# Exploring substitutions in a minibinder against AF_1993

The target is the uncharacterized protein AF_1993 from Archaeoglobus fulgidus.

Target sequence: NYYYEANYDKELVAYDEGVFNDRVHFTSELLGPGTYRIIAGGTGIVEDIEIIDRSGNVVAKHEDTTNLLYGSSNSFVVRVNYAPPNPGEEYEATIEIYRYVEK

Starting binder sequence: SKVRITIKIEADSPEEAKKLLEEILKFALELARKLGITVRYRIKIENGKIEIEIFVEAEDPEVAREFAKKIEQLAREIADQMGVKVEITIEVE

Every structure and outcome described here is a computer model's prediction of the interface, not a laboratory measurement.

## Asparagine 47 to aspartate, lysine 49 to threonine, phenylalanine 55 to tyrosine

This mutant is predicted to bind about as well as the starting design, which remains the parent sequence. None of the replaced binder residues makes steady contact with the target. Afterwards, Asp47 in a loop only grazes target Asn1, Tyr2 and Tyr4. On strand 3, Thr49 brushes target Tyr4 and Tyr55 stays out of contact.

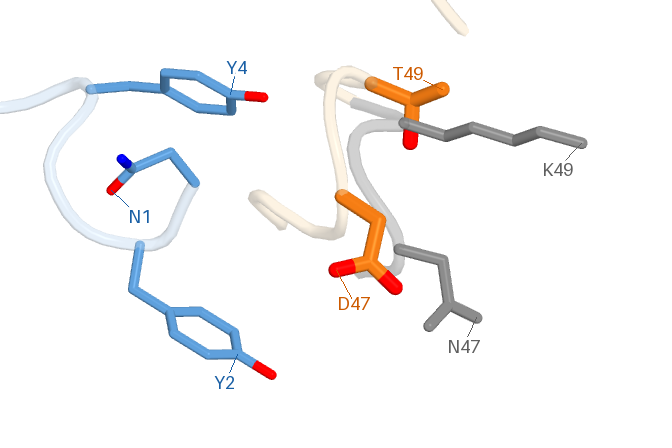
Asparagine 47 to aspartate and lysine 49 to threonine, with old side chains gray, new ones orange, and target Asn1, Tyr2 and Tyr4 blue. These views use one predicted model apiece and draw its polar contacts as dashes; the text goes by what most predictions agree on, which may be fewer bonds.

## Isoleucine 43 to leucine, asparagine 47 to aspartate, lysine 49 to threonine

Predicted affinity is essentially unchanged, so the parent sequence stays. On binder strand 2, Ile43 rests against target Leu69 and shares a backbone hydrogen bond with it. Leucine keeps both interactions, plausibly because it is similarly sized and hydrophobic, and also reaches target Tyr4. Binder positions 47 and 49 make no lasting contact.

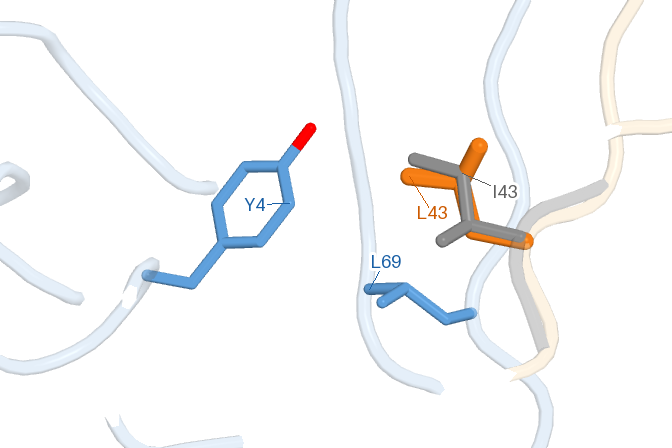
Isoleucine 43 to leucine, beside target Tyr4 and Leu69.

## Lysine 18 to leucine, lysine 49 to threonine

Together these substitutions are expected to enhance affinity, and both enter the parent sequence. On binder helix 1, Lys18 lies against target Tyr3, whereas Leu18 meets both Tyr3 and Tyr4. A nonpolar side chain may suit these aromatic rings better than a flexible, charged one. Binder position 49 has no steady contact before or after, making Leu18 the likelier contributor, although it is not tested alone.

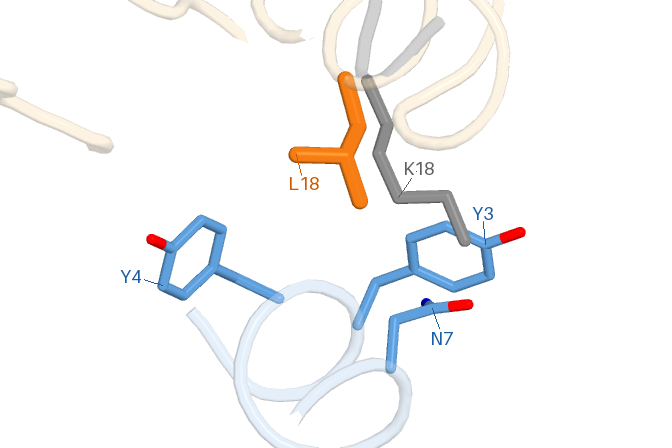
Lysine 18 to leucine, with target Tyr3, Tyr4 and Asn7.

## Leucine 18 to lysine, asparagine 47 to aspartate, glutamate 53 to arginine

The result is a poorer predicted binder and is set aside. The restored lysine trades leucine's contacts with target Tyr3 and Tyr4 for Asn7 and Tyr8, while binder Leu21 picks up target Tyr4. Lost packing at position 18 may matter. Binder positions 47 and 53 stay out of contact, but the charge reversal at 53, on strand 3, could act indirectly.

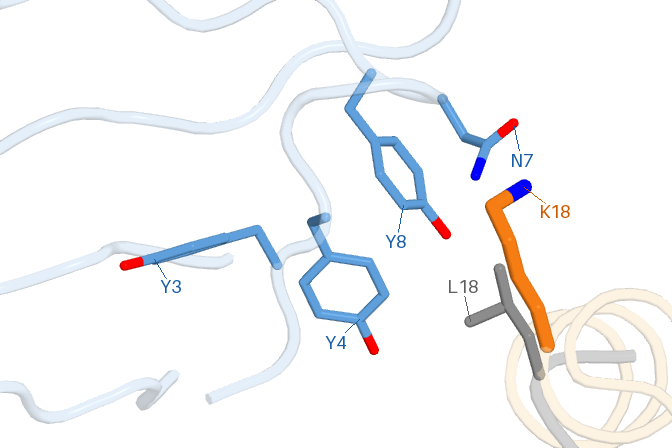
Leucine 18 to lysine, near target Tyr3, Tyr4, Asn7 and Tyr8.

## Leucine 18 to lysine, leucine 25 to phenylalanine, asparagine 47 to aspartate

This combination is expected to reduce affinity sharply and is dropped. Binder Lys18 keeps target Tyr3 and hydrogen bonds to Asn7, but loses Tyr4. Binder position 25, previously out of contact, now skims target Tyr4, and Asp47 remains uninvolved.

Binder Leu21 and Ile43 gain contacts with target Tyr3 and Tyr4 respectively, yet binder Leu29 parts from target Ser73. One possible reading is that the bulkier Phe25 shifts helix 1.

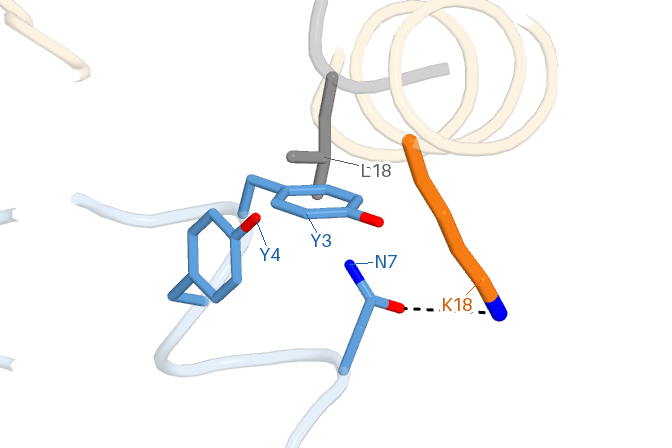
Leucine 18 to lysine, alongside target Tyr3, Tyr4 and Asn7.

## Leucine 18 to lysine, asparagine 47 to aspartate, isoleucine 54 to leucine

Modelled affinity holds about level, and the parent sequence is retained. Binder Lys18 gives up target Tyr4 but touches Tyr3, Asn7 and Tyr8, while binder Leu21 takes over the Tyr4 contact. Binder positions 47 and 54, the latter on strand 3, do not engage the target. Lysine at 18 is therefore not always costly, and the two preceding losses cannot be assigned to it alone.

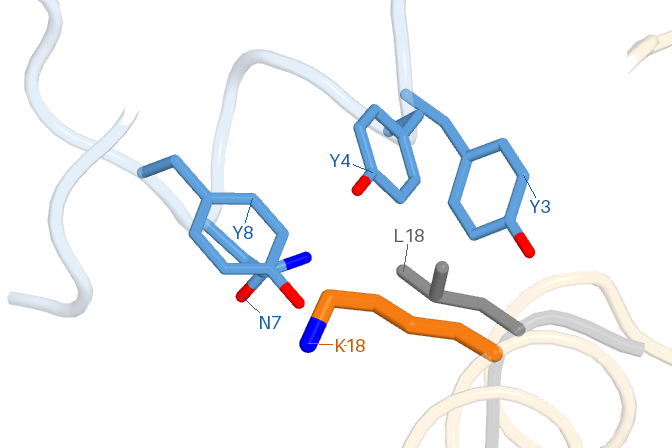
Leucine 18 to lysine, with target Tyr3, Tyr4, Asn7 and Tyr8.

## Threonine 38 to phenylalanine, valine 39 to isoleucine, isoleucine 50 to phenylalanine

This mutant is a comparable predicted binder and is not adopted. On binder strand 2, Phe38 stays against target Asn74 but lacks threonine's hydrogen bond to it. Ile39, like valine, bonds to target Ser73 through its backbone, which either residue can supply. On strand 3, position 50 remains out of contact. Binder Arg42 gains contact with target Tyr70, without evident benefit.

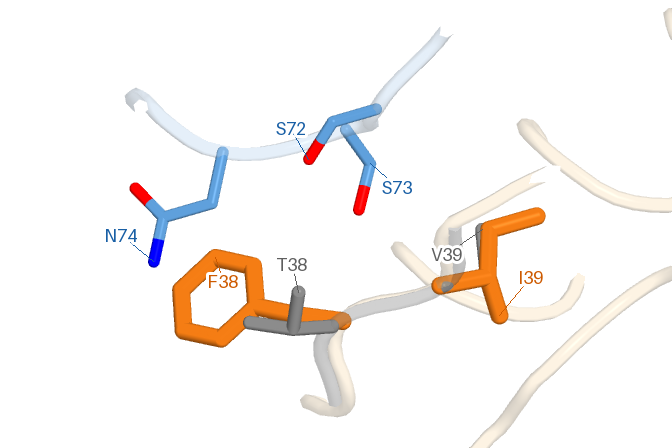
Valine 39 to isoleucine and threonine 38 to phenylalanine, beside target Ser72, Ser73 and Asn74.

## Leucine 18 to phenylalanine, threonine 38 to isoleucine, valine 39 to isoleucine

These substitutions are expected to enhance affinity slightly, and all three are carried forward. Binder Phe18 retains target Tyr3 and Tyr4 and adds Asn7 and Tyr8, so its broad ring may complement this tyrosine-rich patch. Binder Ile43 also gains target Tyr4.

Binder Ile38 touches target Asn74 without the former hydrogen bond, and Ile39 preserves the backbone bonds to target Ser73. Isoleucine's branched side chain generally suits strands, but the individual contributions are not separated.

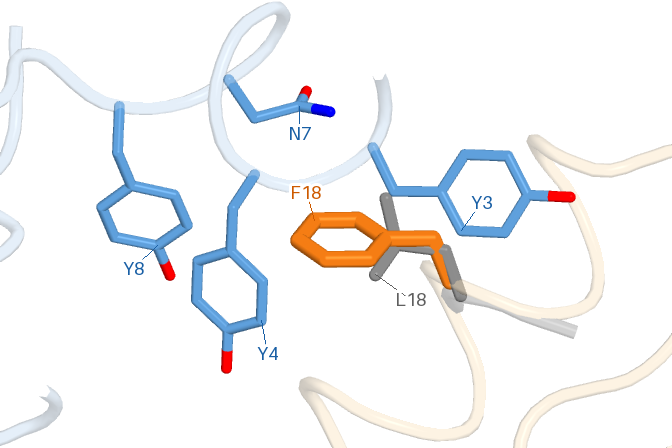
Leucine 18 to phenylalanine, with target Tyr3, Tyr4, Asn7 and Tyr8.

## Isoleucine 38 to phenylalanine, isoleucine 50 to phenylalanine

The pair makes little difference to predicted affinity and is not kept. Like the isoleucines they replace, binder Phe38 meets target Asn74 and Phe50 meets target Tyr3. Strand 2 gains interactions with target Ser72 and Tyr70, while binder Phe18 loses target Tyr8 and binder Leu29 loses target Ser73. These changes may offset one another.

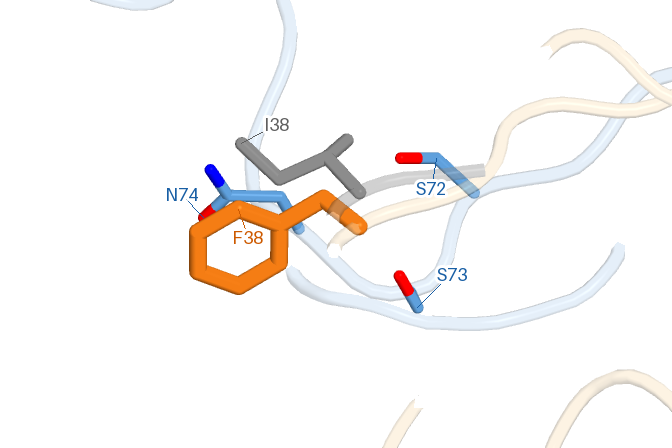
Isoleucine 38 to phenylalanine, near target Ser72, Ser73 and Asn74.

## Phenylalanine 18 to leucine, isoleucine 39 to valine, asparagine 47 to aspartate

This is a slightly poorer predicted binder, so the parent sequence stands. Binder Leu18 reaches the same target residues as phenylalanine, Val39 keeps the bonds to target Ser73, and Asp47 has no steady partner. Elsewhere, binder Ile43 loses target Tyr4 and binder Glu15 gains target Tyr3. The outcome suggests some value in Phe18 or Ile39, though the contacts do not clearly explain it.

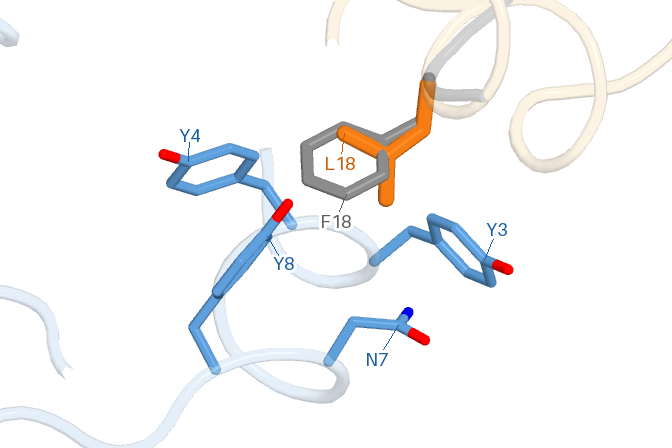
Phenylalanine 18 to leucine, beside target Tyr3, Tyr4, Asn7 and Tyr8.

## Lysine 2 to arginine, isoleucine 38 to phenylalanine

No appreciable change in affinity is expected, and neither substitution is retained. Binder position 2, on strand 1, keeps its positive charge and stays out of contact, while position 38 still leans on target Asn74. Binder Arg40 adds hydrogen bonds to target Tyr70 and the Val59 backbone, and binder Arg42 meets Tyr70, all without apparent advantage.

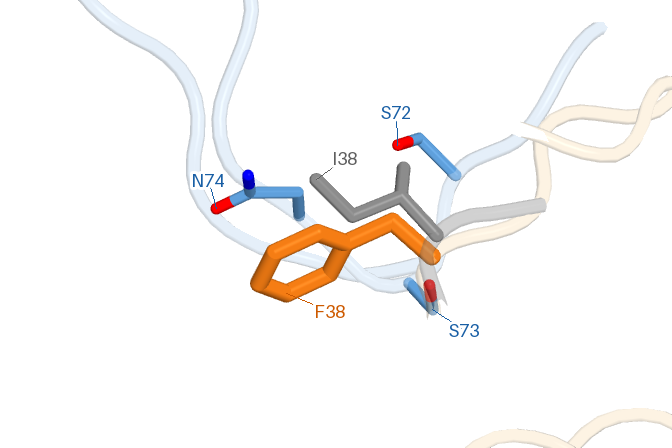
Isoleucine 38 to phenylalanine, with target Ser72, Ser73 and Asn74.

## Isoleucine 38 to phenylalanine

On its own, this substitution leaves computed affinity about where it is, and the parent sequence keeps isoleucine. Both side chains contact target Asn74, suggesting that this polar loop residue offers a larger ring little extra. Elsewhere, binder Glu15 and Leu21 gain target Tyr3 and Tyr4 respectively as binder Phe18 and Ile43 lose them, and binder Arg40 bonds to the backbone of target Val59.

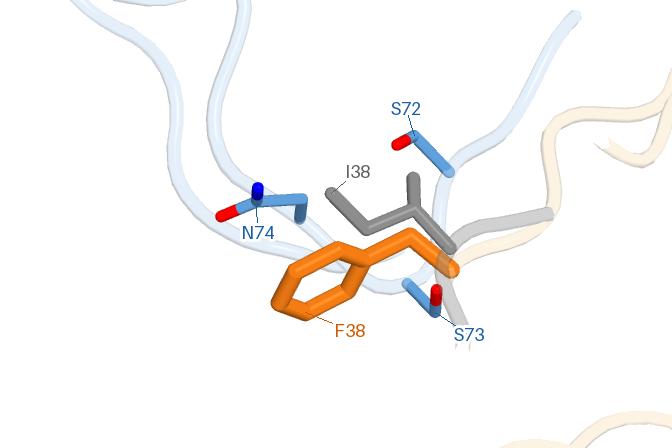
Isoleucine 38 to phenylalanine, alongside target Ser72, Ser73 and Asn74.

## Lysine 19 to arginine, isoleucine 50 to phenylalanine

This mutant is a slightly better predicted binder and becomes the parent sequence. Binder position 19, on helix 1, has no steady contact with either side chain. Phe50 keeps isoleucine's contact with target Tyr3, and the binder's Ile39 backbone gains a hydrogen bond to target Ser72. Aromatic packing might help, but Phe50 brings no gain in the earlier mutants that also carry Phe38, so neither substitution can take sole credit.

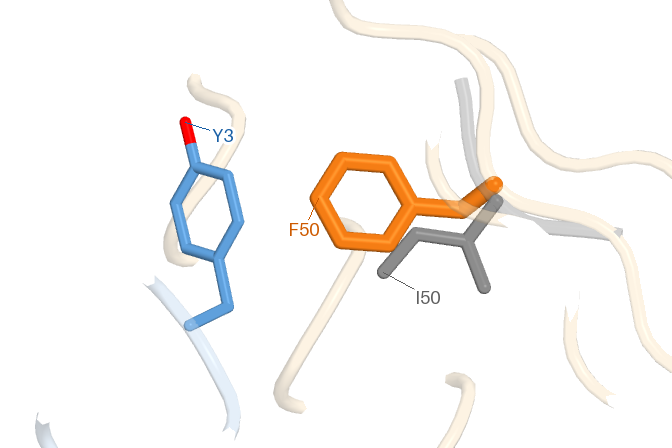
Isoleucine 50 to phenylalanine, beside target Tyr3.

## Proline 14 to methionine

The substitution is expected to reduce affinity and is discarded. Both residues touch target Tyr3 from binder helix 1. With methionine, binder Ile45 loses target Asn1 and Tyr3, and binder Ile39 loses its bond to target Ser72, although binder Arg19 gains one to target Asn7. The compact, rigid proline may help seat the target's N-terminal segment in a way that a long, flexible side chain does not.

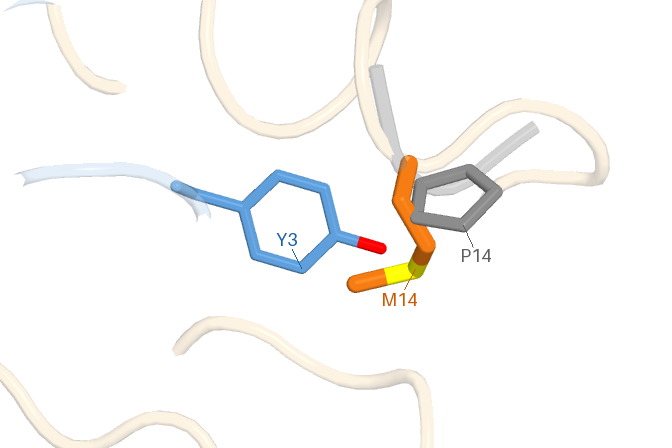
Proline 14 to methionine, next to target Tyr3.

## What the predictions favor

The best design is the mutant that introduces Arg19 and Phe50, on top of the inherited Phe18, Ile38, Ile39 and Thr49. It is a far better predicted binder than the starting design, and its interface is modelled with confidence.

Final binder sequence: SKVRITIKIEADSPEEAFRLLEEILKFALELARKLGIIIRYRIKIENGTFEIEIFVEAEDPEVAREFAKKIEQLAREIADQMGVKVEITIEVE

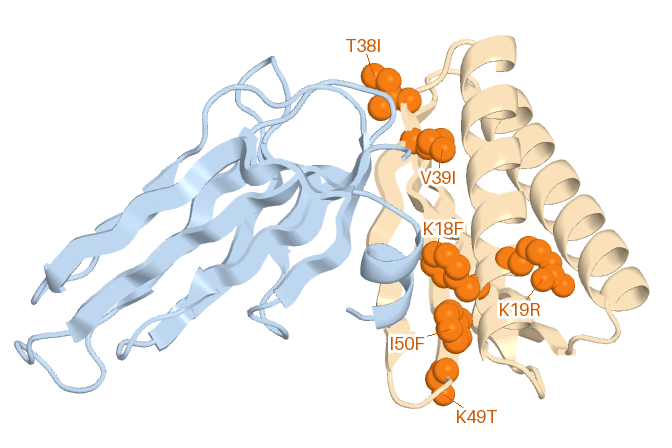
The whole final complex, with the target pale blue, the binder pale orange, and side chains that differ from the start as orange spheres.

The predictions favor a binder whose strand 2 pairs with the target backbone, joining Ile39, Tyr41 and Ile43 to target Ser73, Gly71 and Leu69 respectively. Aliphatic side chains suit positions 39 and 43, while 38 accepts several kinds and gains nothing from phenylalanine over isoleucine. Binder Tyr41 hydrogen bonds to target Gly34 and Thr35, binder Arg40 lies across target Val59 and Tyr70, and binder Arg42 forms a salt bridge with target Asp64. These three are never varied, so the case for keeping them rests on modelled contacts.

The target's N-terminal tyrosines appear to prefer hydrophobic cover, supplied by binder Pro14, Phe18, Ile43, Ile45 and Phe50, with binder Glu22 hydrogen bonding to target Tyr8. The predictions argue against methionine at 14 and, less directly, against phenylalanine at 25 or arginine at 53, each seen only alongside Lys18 and Asp47. Lysine at 18 is sometimes tolerated, but the best predicted binders place an aromatic ring there.